# Variants of a minibinder against ferrous iron transport protein A

A phenylalanine on a β-strand, accompanied by three helical methionines, marked the site on ferrous iron transport protein A from Coriobacteriales. All structures and binding effects here were model predictions, and experiments might show otherwise.

Target sequence: MRPNSMSSHSAANLPLMMVSEGDAVVVSRICGSKELRQHMAAMGFVEGAEVRVVSHVNGDCIVKVKGATFALNRQMTSHILVN

Starting binder, 94 residues: GKSKIEKFLEAYEKGEKVYLIIQAINGMFFVELSSEPYEKSTKLEDIAKDPKYKKDFKSALKLLKNGLIKEYPEYKEKLEEIFSKIEKKLEELQ

Modelled complex:
């Protein structure tokens, strides 16, 4: 789901690892195997989900999705595209 | 409503079963504290047996702890206790 407050003046489909600490973004696609995509979807990482980046250290992210807080390493954050 | 971490902490304080959810797929880590189980979670014992995964997982635990404390500073002491227990168990499970 695209948030109503998002405008089109920024590039779409950024890897999550490139998102600044403190920003909120929306999942556009999970790249990778069907197994990976199903695991991430079970945790709430689906197209249209809002992701807030709580902390960002060299591509590793702490994020909040649907009130849950997750640690994702940089390999994982490179597979999550957001806009 | 209560946040998911508040529900986790409440269950923890009551001595109810709580969960460390780990997904380790081809070097990609996803770690969460939850009051609800996830069937496909990687077992902590399996992480402890693989030296490569153990090292990467310790880094992920530190990230999660620091992020939760940043978001919920009022729970800092309790979170430090919980993560200390997880680290201790990880070292004991060799």
């Amino acid at each position: 789901m695209r948030p109503n407050s998002m405008s089109s003046h920024s590039a779409a489909n950024l890897p999550l690892m490139m998102v600044s600490e403190g920003d909120a973004v929306v999942v556009s696609r999970i790249c990778g195997s069907k197994e990976l995509r199903q695991h991430m979807a079970a945790m709430g990482f689906v197209e249209g989900a809002e992701v807030r980046v709580v902390s960002h250290v060299n591509g590793d992210c702490i994020v909040k999705v649907k009130g849950a807080t997750f640690a994702l390493n940089r390999q994982m954050t490179s597979h999550i595209l957001v806009n | 409503g209560k946040s998911k971490i508040e529900k986790f902490l409440e269950a923890y304080e009551k001595g109810e079963k709580v969960y460390l959810i780990i997904q380790a797929i081809n070097g990609m880590f996803f770690v969460e504290l939850s009051s609800e189980p996830y069937e496909k979670s990687t077992k902590l014992e399996d992480i402890a047996k693989d030296p490569k995964y153990k090292k990467d997982f310790k880094s992920a635990l530190k990230l999660l702890k620091n992020g939760l404390i940043k978001e919920y500073p009022e729970y800092k002491e309790k979170l430090e206790e919980i993560f200390s227990k997880i680290e201790k168990k990880l070292e004991e499970l060799q």

The binder's second strand paired with the target backbone at Ala71 and Asn73. Its first strand lay against the target helix bearing His39, while its third helix covered target Ile62 and Thr69. Each variant was made from, and compared with, the best design up to that point, called the working design.

## 1. K4N and E71Y

Binder Lys4, in the first helix, touched target Ala68. Binder Glu71, in the third, touched target Val54, formed a salt bridge with Lys64 and hydrogen-bonded to Thr69. The double mutation was computed to be unfavorable. No reliable pose emerged. Losing the salt bridge was a plausible cause, though neither mutation was tested alone.

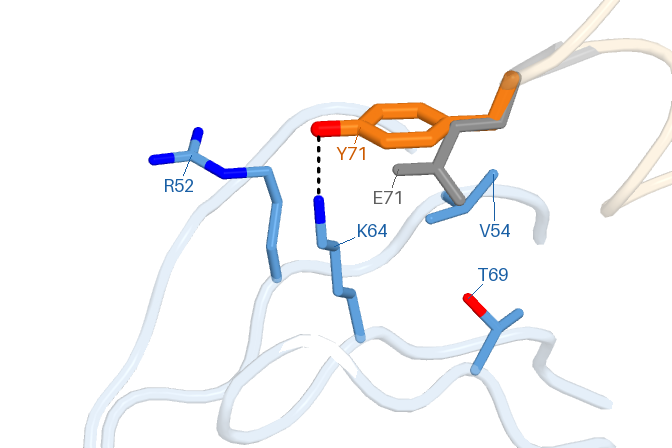
E71Y near target Val54, Lys64 and Thr69, with the old side chain gray, the new one orange and target residues blue. These views use one predicted model apiece and draw its polar contacts as dashes; only those that persist from model to model count as bonds in the text.

## 2. V31D and E32S

In the binder's second strand, Val31 made a backbone hydrogen bond with target Ala71, and Glu32 rested on target Phe70. Replacing both was predicted to be very harmful, and the binder could not be placed with confidence. Aspartate is a poor strand former and may have disturbed the pairing, but the shorter serine could also have contributed.

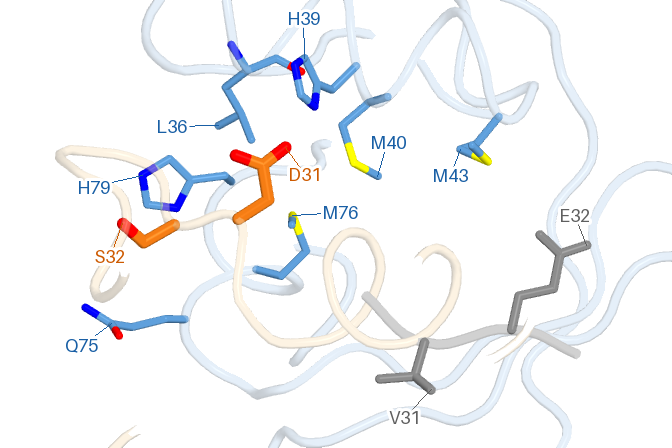
V31D and E32S overlaid on the earlier design's pose, with target His39, Met40, Met43 and Met76.

## 3. Q23I

Binder Gln23, in the first strand, lay against target His39 and hydrogen-bonded to it. Isoleucine was computed to be strongly favorable and entered the working design. It gave up the hydrogen bond but touched both His39 and Met43 of the target. Binder Tyr38 now bonded to His39, and binder Ile25 reached target Glu35. A branched, nonpolar side chain probably suited both the strand and the methionine opposite.

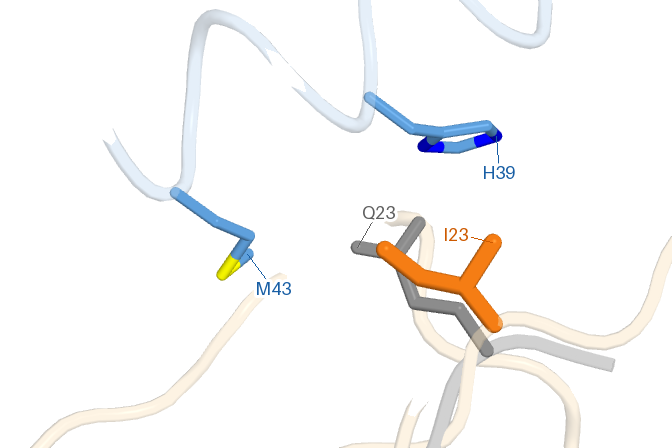
Q23I beside target His39 and Met43.

## 4. L64M

Binder Leu64, in the third helix, covered target Thr69, Phe70 and Ala71. Methionine was predicted to be harmless but offered no gain and was not kept. It contacted target Ile62 and Ala71, apparently trading one patch of packing for a comparable one.

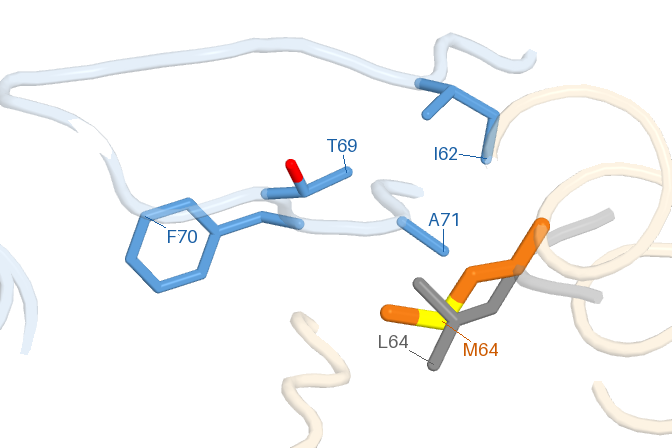
L64M with target Ile62, Thr69, Phe70 and Ala71.

## 5. F30M

From the second strand, binder Phe30 reached into a hydrophobic cluster of target Met40, Met43, Phe45, Phe70 and Leu72. The mutation was predicted to be very helpful and was carried forward. Methionine retained all these partners except Phe45, so the contacts alone did not explain the gain. Its flexible chain may have fitted more comfortably than a rigid ring.

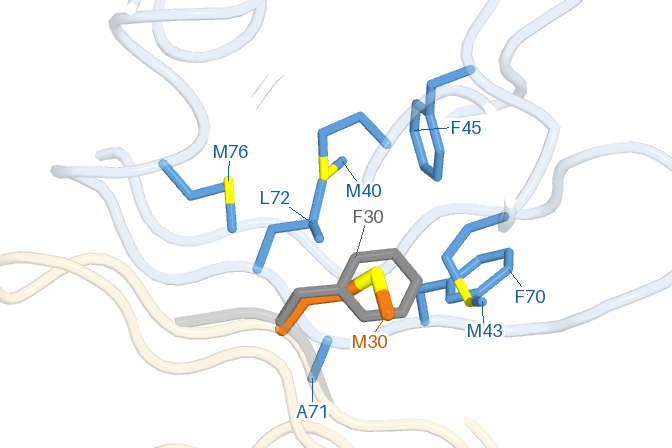
F30M among target Met40, Met43, Phe45, Phe70 and Leu72.

## 6. A60T and L63Y

In the binder's third helix, Ala60 only grazed target Ala71, while Leu63 met target Asp60, Ile62 and Ala71. Together the mutations were computed to be strongly unfavorable. There was no trustworthy pose to inspect. Enlarging two residues on one helical face might have crowded the interface.

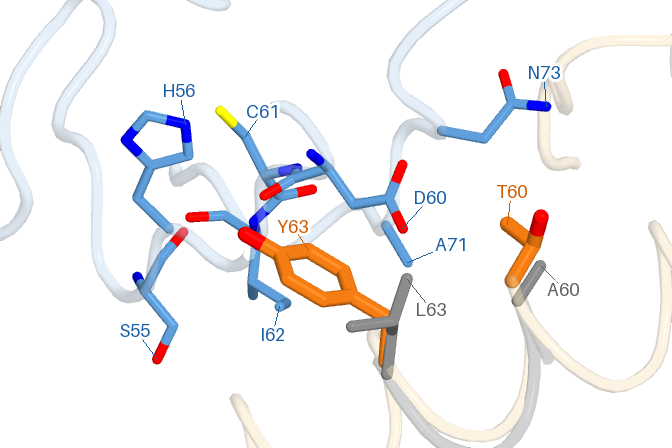
A60T and L63Y superimposed on the earlier design's pose, near target Asp60, Ile62 and Ala71.

## 7. K4W

Binder Lys4 lay against target Gly67 and Ala68 in the working design. Tryptophan was computed to be neutral, and lysine stayed. The new residue hydrogen-bonded to the target Gly67 backbone and touched Thr69. Losses elsewhere may have offset this, as binder Leu64 left target Thr69 and Phe70, and binder Glu71 left target Val54.

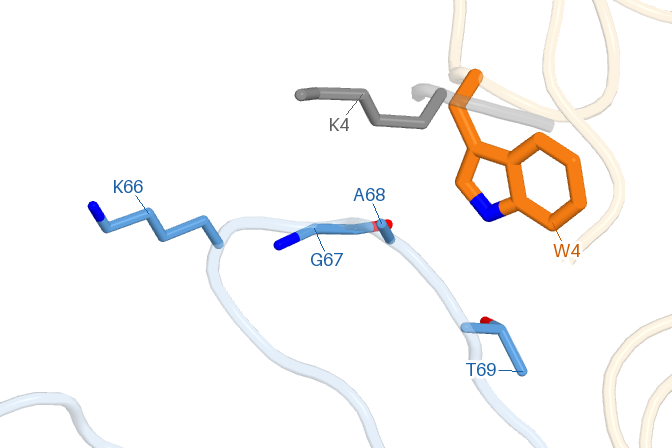
K4W next to target Gly67, Ala68 and Thr69.

## 8. F29W and E32K

Binder Phe29, in the second strand, touched target Asn73 and held it through backbone hydrogen bonds, while binder Glu32 contacted target Phe70. This variant was predicted to be harmless, without a benefit, and was set aside. Tryptophan preserved the bonds and added target Ala71 and Leu72, and lysine still leaned on Phe70. Charge at binder position 32 seemed to matter little, unless the two mutations offset each other.

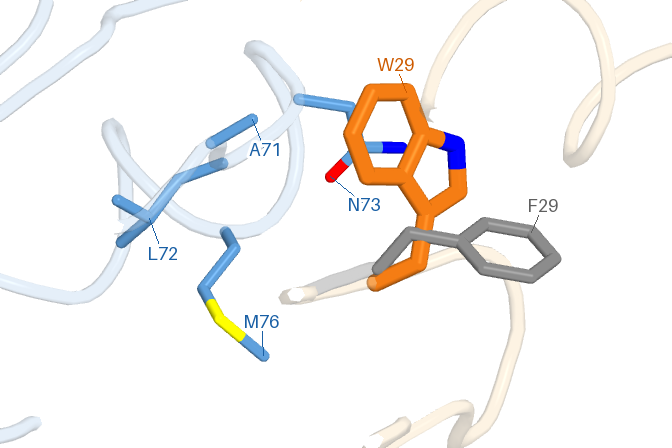
F29W with target Ala71, Leu72 and Asn73.

## 9. E32D

Binder Glu32, lying on target Phe70, was shortened by one carbon with its charge unchanged. The mutation was computed to be unfavorable. Aspartate still touched Phe70, although binder Lys4 lost target Gly67. Glutamate and lysine both have longer aliphatic stems and suit strands better than aspartate, which may explain the difference.

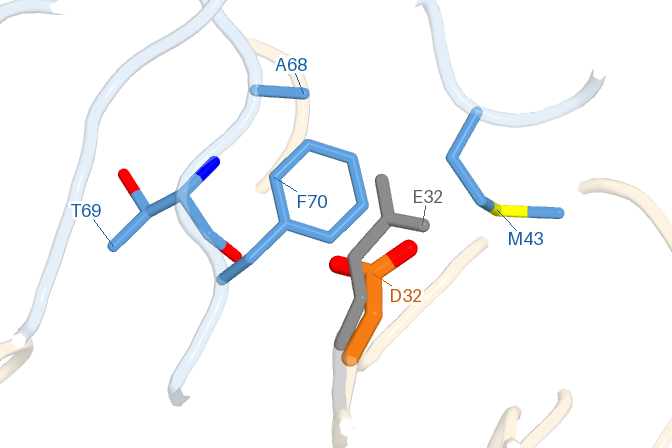
E32D near target Thr69 and Phe70.

## 10. K4Y and I23R

Binder Lys4 contacted target Gly67 and Ala68, and binder Ile23 rested on target His39. The pair of mutations was predicted to be very harmful. Tyrosine kept the same partners, while arginine touched His39 and hydrogen-bonded to it. Since position 4 had tolerated tryptophan, a charge at position 23 near the hydrophobic cluster was the likelier cause, though it was not isolated.

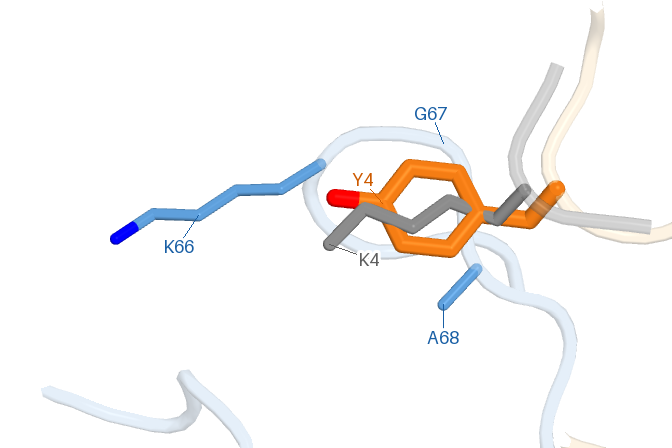
K4Y alongside target Lys66, Gly67 and Ala68.

## 11. I23H

Here binder Ile23, against target His39, was changed alone. Histidine was computed to be strongly unfavorable. It bonded to His39 and touched target Met43, but binder Tyr38 lost its hold on His39 and binder Ile21 lost Met43. The polar ring appeared to make its own contacts at its neighbors' expense.

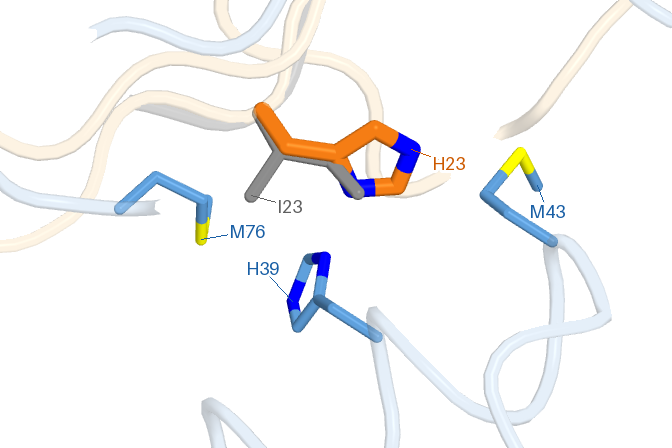
I23H with target His39, Met43 and Met76.

## 12. Y38N

From a binder loop, Tyr38 hydrogen-bonded to target His39 and lay across His39, Ala42 and Met43. Asparagine was predicted to be harmful. It made only a glancing contact with Met43 and was probably too short to cover the helix as the aromatic ring had.

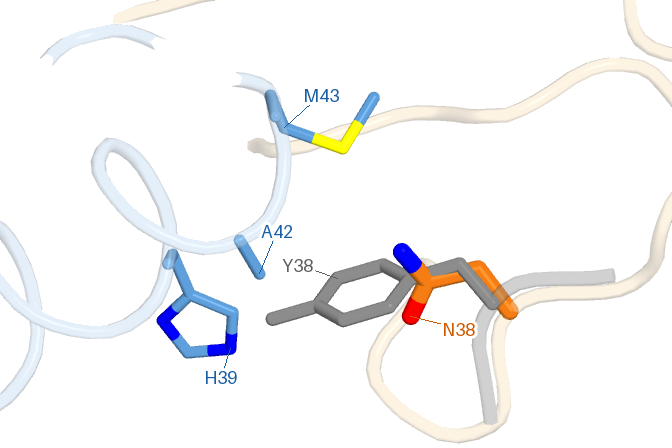
Y38N opposite target His39, Ala42 and Met43.

## 13. K4T

Binder Lys4, beside target Gly67 and Ala68, was exchanged for a small polar residue. The change was computed to be neutral and was not retained. Threonine touched Ala68 and hydrogen-bonded to the Gly67 backbone. Such bonds may add little where water can satisfy the same groups.

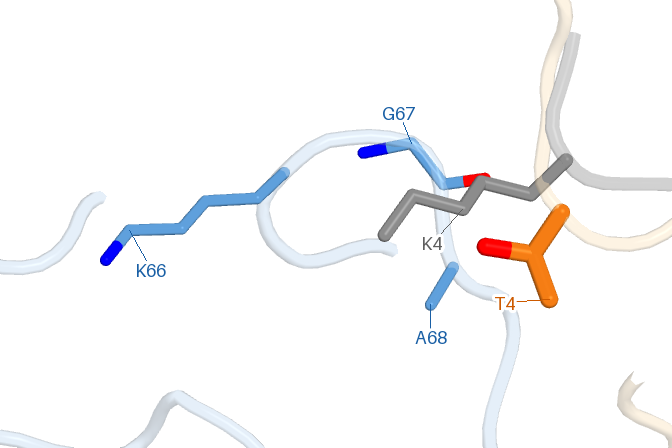
K4T near target Lys66, Gly67 and Ala68.

## 14. V31I

Binder Val31 met target Ala71 through a backbone hydrogen bond. Isoleucine was predicted to be harmless but no improvement, so valine remained. The bond persisted, consistent with either β-branched residue supporting the strand pairing.

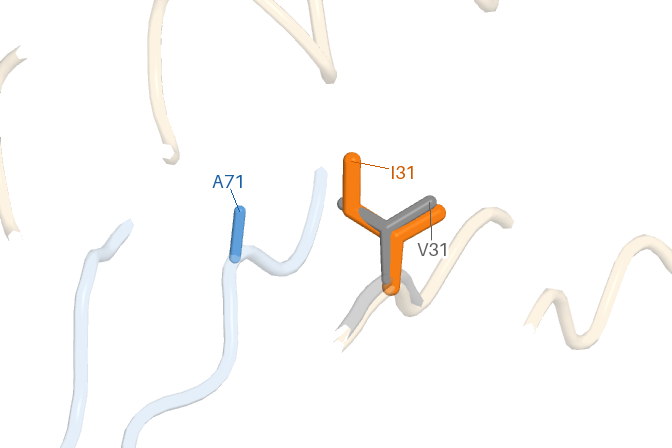
V31I beside target Ala71.

## 15. L63F

Binder Leu63 sat against target Asp60, Ile62 and Ala71. Phenylalanine was computed to make little difference, leaving the working design unchanged. The ring kept target Asp60 and Ile62 and exchanged Ala71 for Val57 and Cys61. Aromatic bulk here therefore seemed insufficient to explain variant 6, leaving the tyrosine hydroxyl, A60T or their combination as candidates.

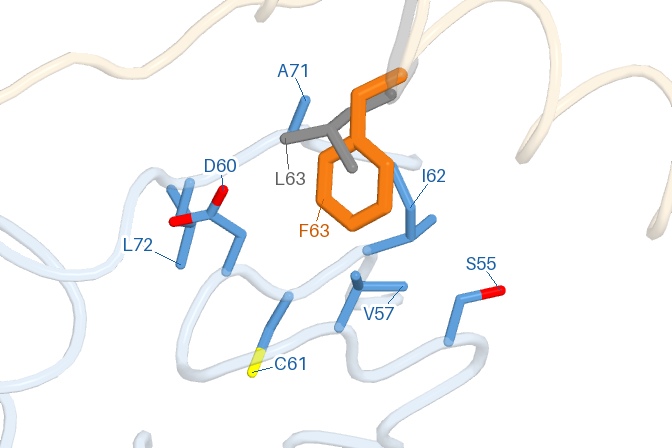
L63F with target Val57, Asp60, Cys61 and Ile62.

## 16. M30Q

Binder Met30 nestled among target Met40, Met43, Phe70 and Leu72. Its replacement by glutamine was predicted to be harmful. The partners were unchanged, which pointed to chemistry: an amide of similar length probably paid a cost for shedding water in nonpolar surroundings.

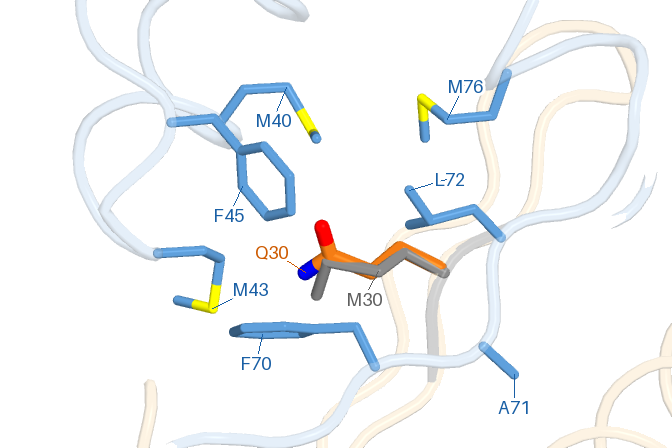
M30Q among target Met40, Met43, Phe70 and Leu72.

## 17. F29L and L63E

Binder Phe29 touched and paired with target Asn73, while binder Leu63 contacted target Asp60, Ile62 and Ala71. The combination was computed to be favorable and became the working design. Leucine preserved the Asn73 interactions, glutamate touched only Ile62, and binder Asp56 gained a hydrogen bond to target Asn73. That bond may have helped, but neither mutation could be credited separately.

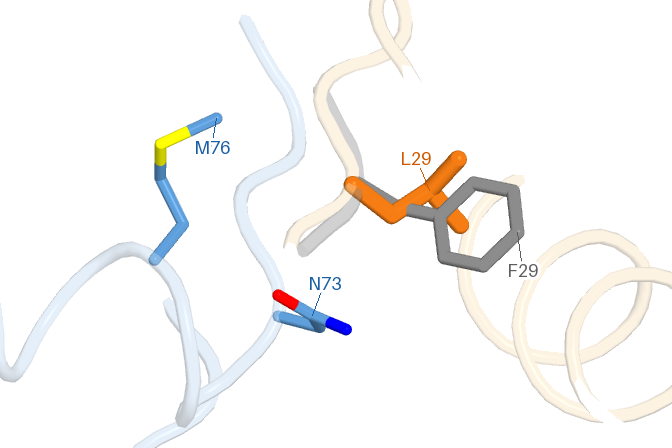
F29L next to target Asn73 and Met76.

## 18. I23N and E63I

Binder Ile23 contacted target His39 and Met43, and binder Glu63 touched target Ile62. This variant was predicted to be harmful. The new isoleucine added target Val57 and Asp60. Asparagine bonded to His39, but both it and binder Ile21 lost Met43, and binder Leu64 lost target Thr69 and Phe70. The result resembled those for other polar residues at position 23, although E63I could have contributed.

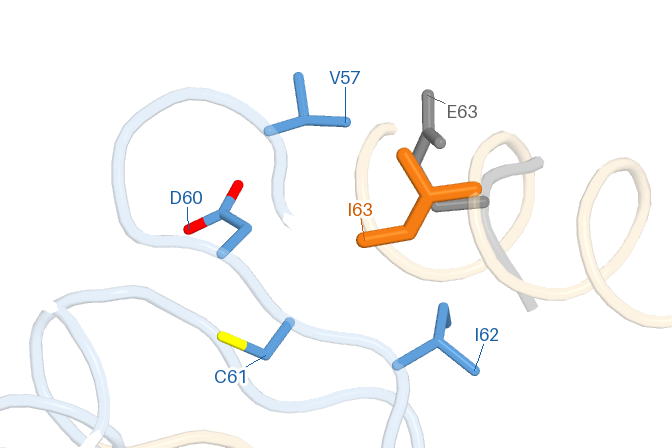
E63I with target Val57, Asp60 and Ile62.

## What the predictions favored

The best design carried Q23I, F29L, F30M and L63E. Its modelled interface was confident, and it was computed to be far more favorable than the start.

Final sequence: GKSKIEKFLEAYEKGEKVYLIIIAINGMLMVELSSEPYEKSTKLEDIAKDPKYKKDFKSALKELKNGLIKEYPEYKEKLEEIFSKIEKKLEELQ

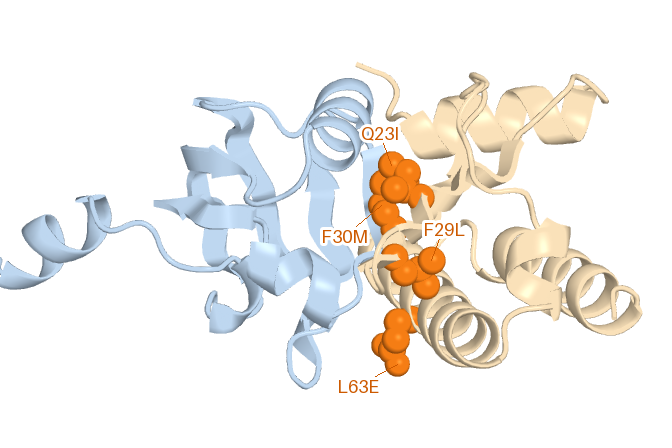
The final complex, with the target pale blue, the binder pale orange and side chains that differ from the start as orange spheres.

The predictions favored nonpolar side chains facing the target's methionine-rich patch. At binder position 30, flexible methionine outranked both phenylalanine and glutamine. At position 23, isoleucine was preferred, and designs with polar residues ranked lower despite bonding to target His39. Binder Tyr38 supplied that bond while also covering the helix.

Along the paired strand, the predictions supported valine or isoleucine at binder position 31 and a long side chain at 32. Leucine at 29 and glutamate at 63 were favored as a pair, while positions 4 and 64 tolerated the single mutations tried. The changes to avoid were polar residues at 23 or 30 and shortening at 32 or 38. On the weaker evidence of double mutations, the predictions also argued against aspartate at 31, combining A60T with L63Y, and removing the salt bridge between binder Glu71 and target Lys64.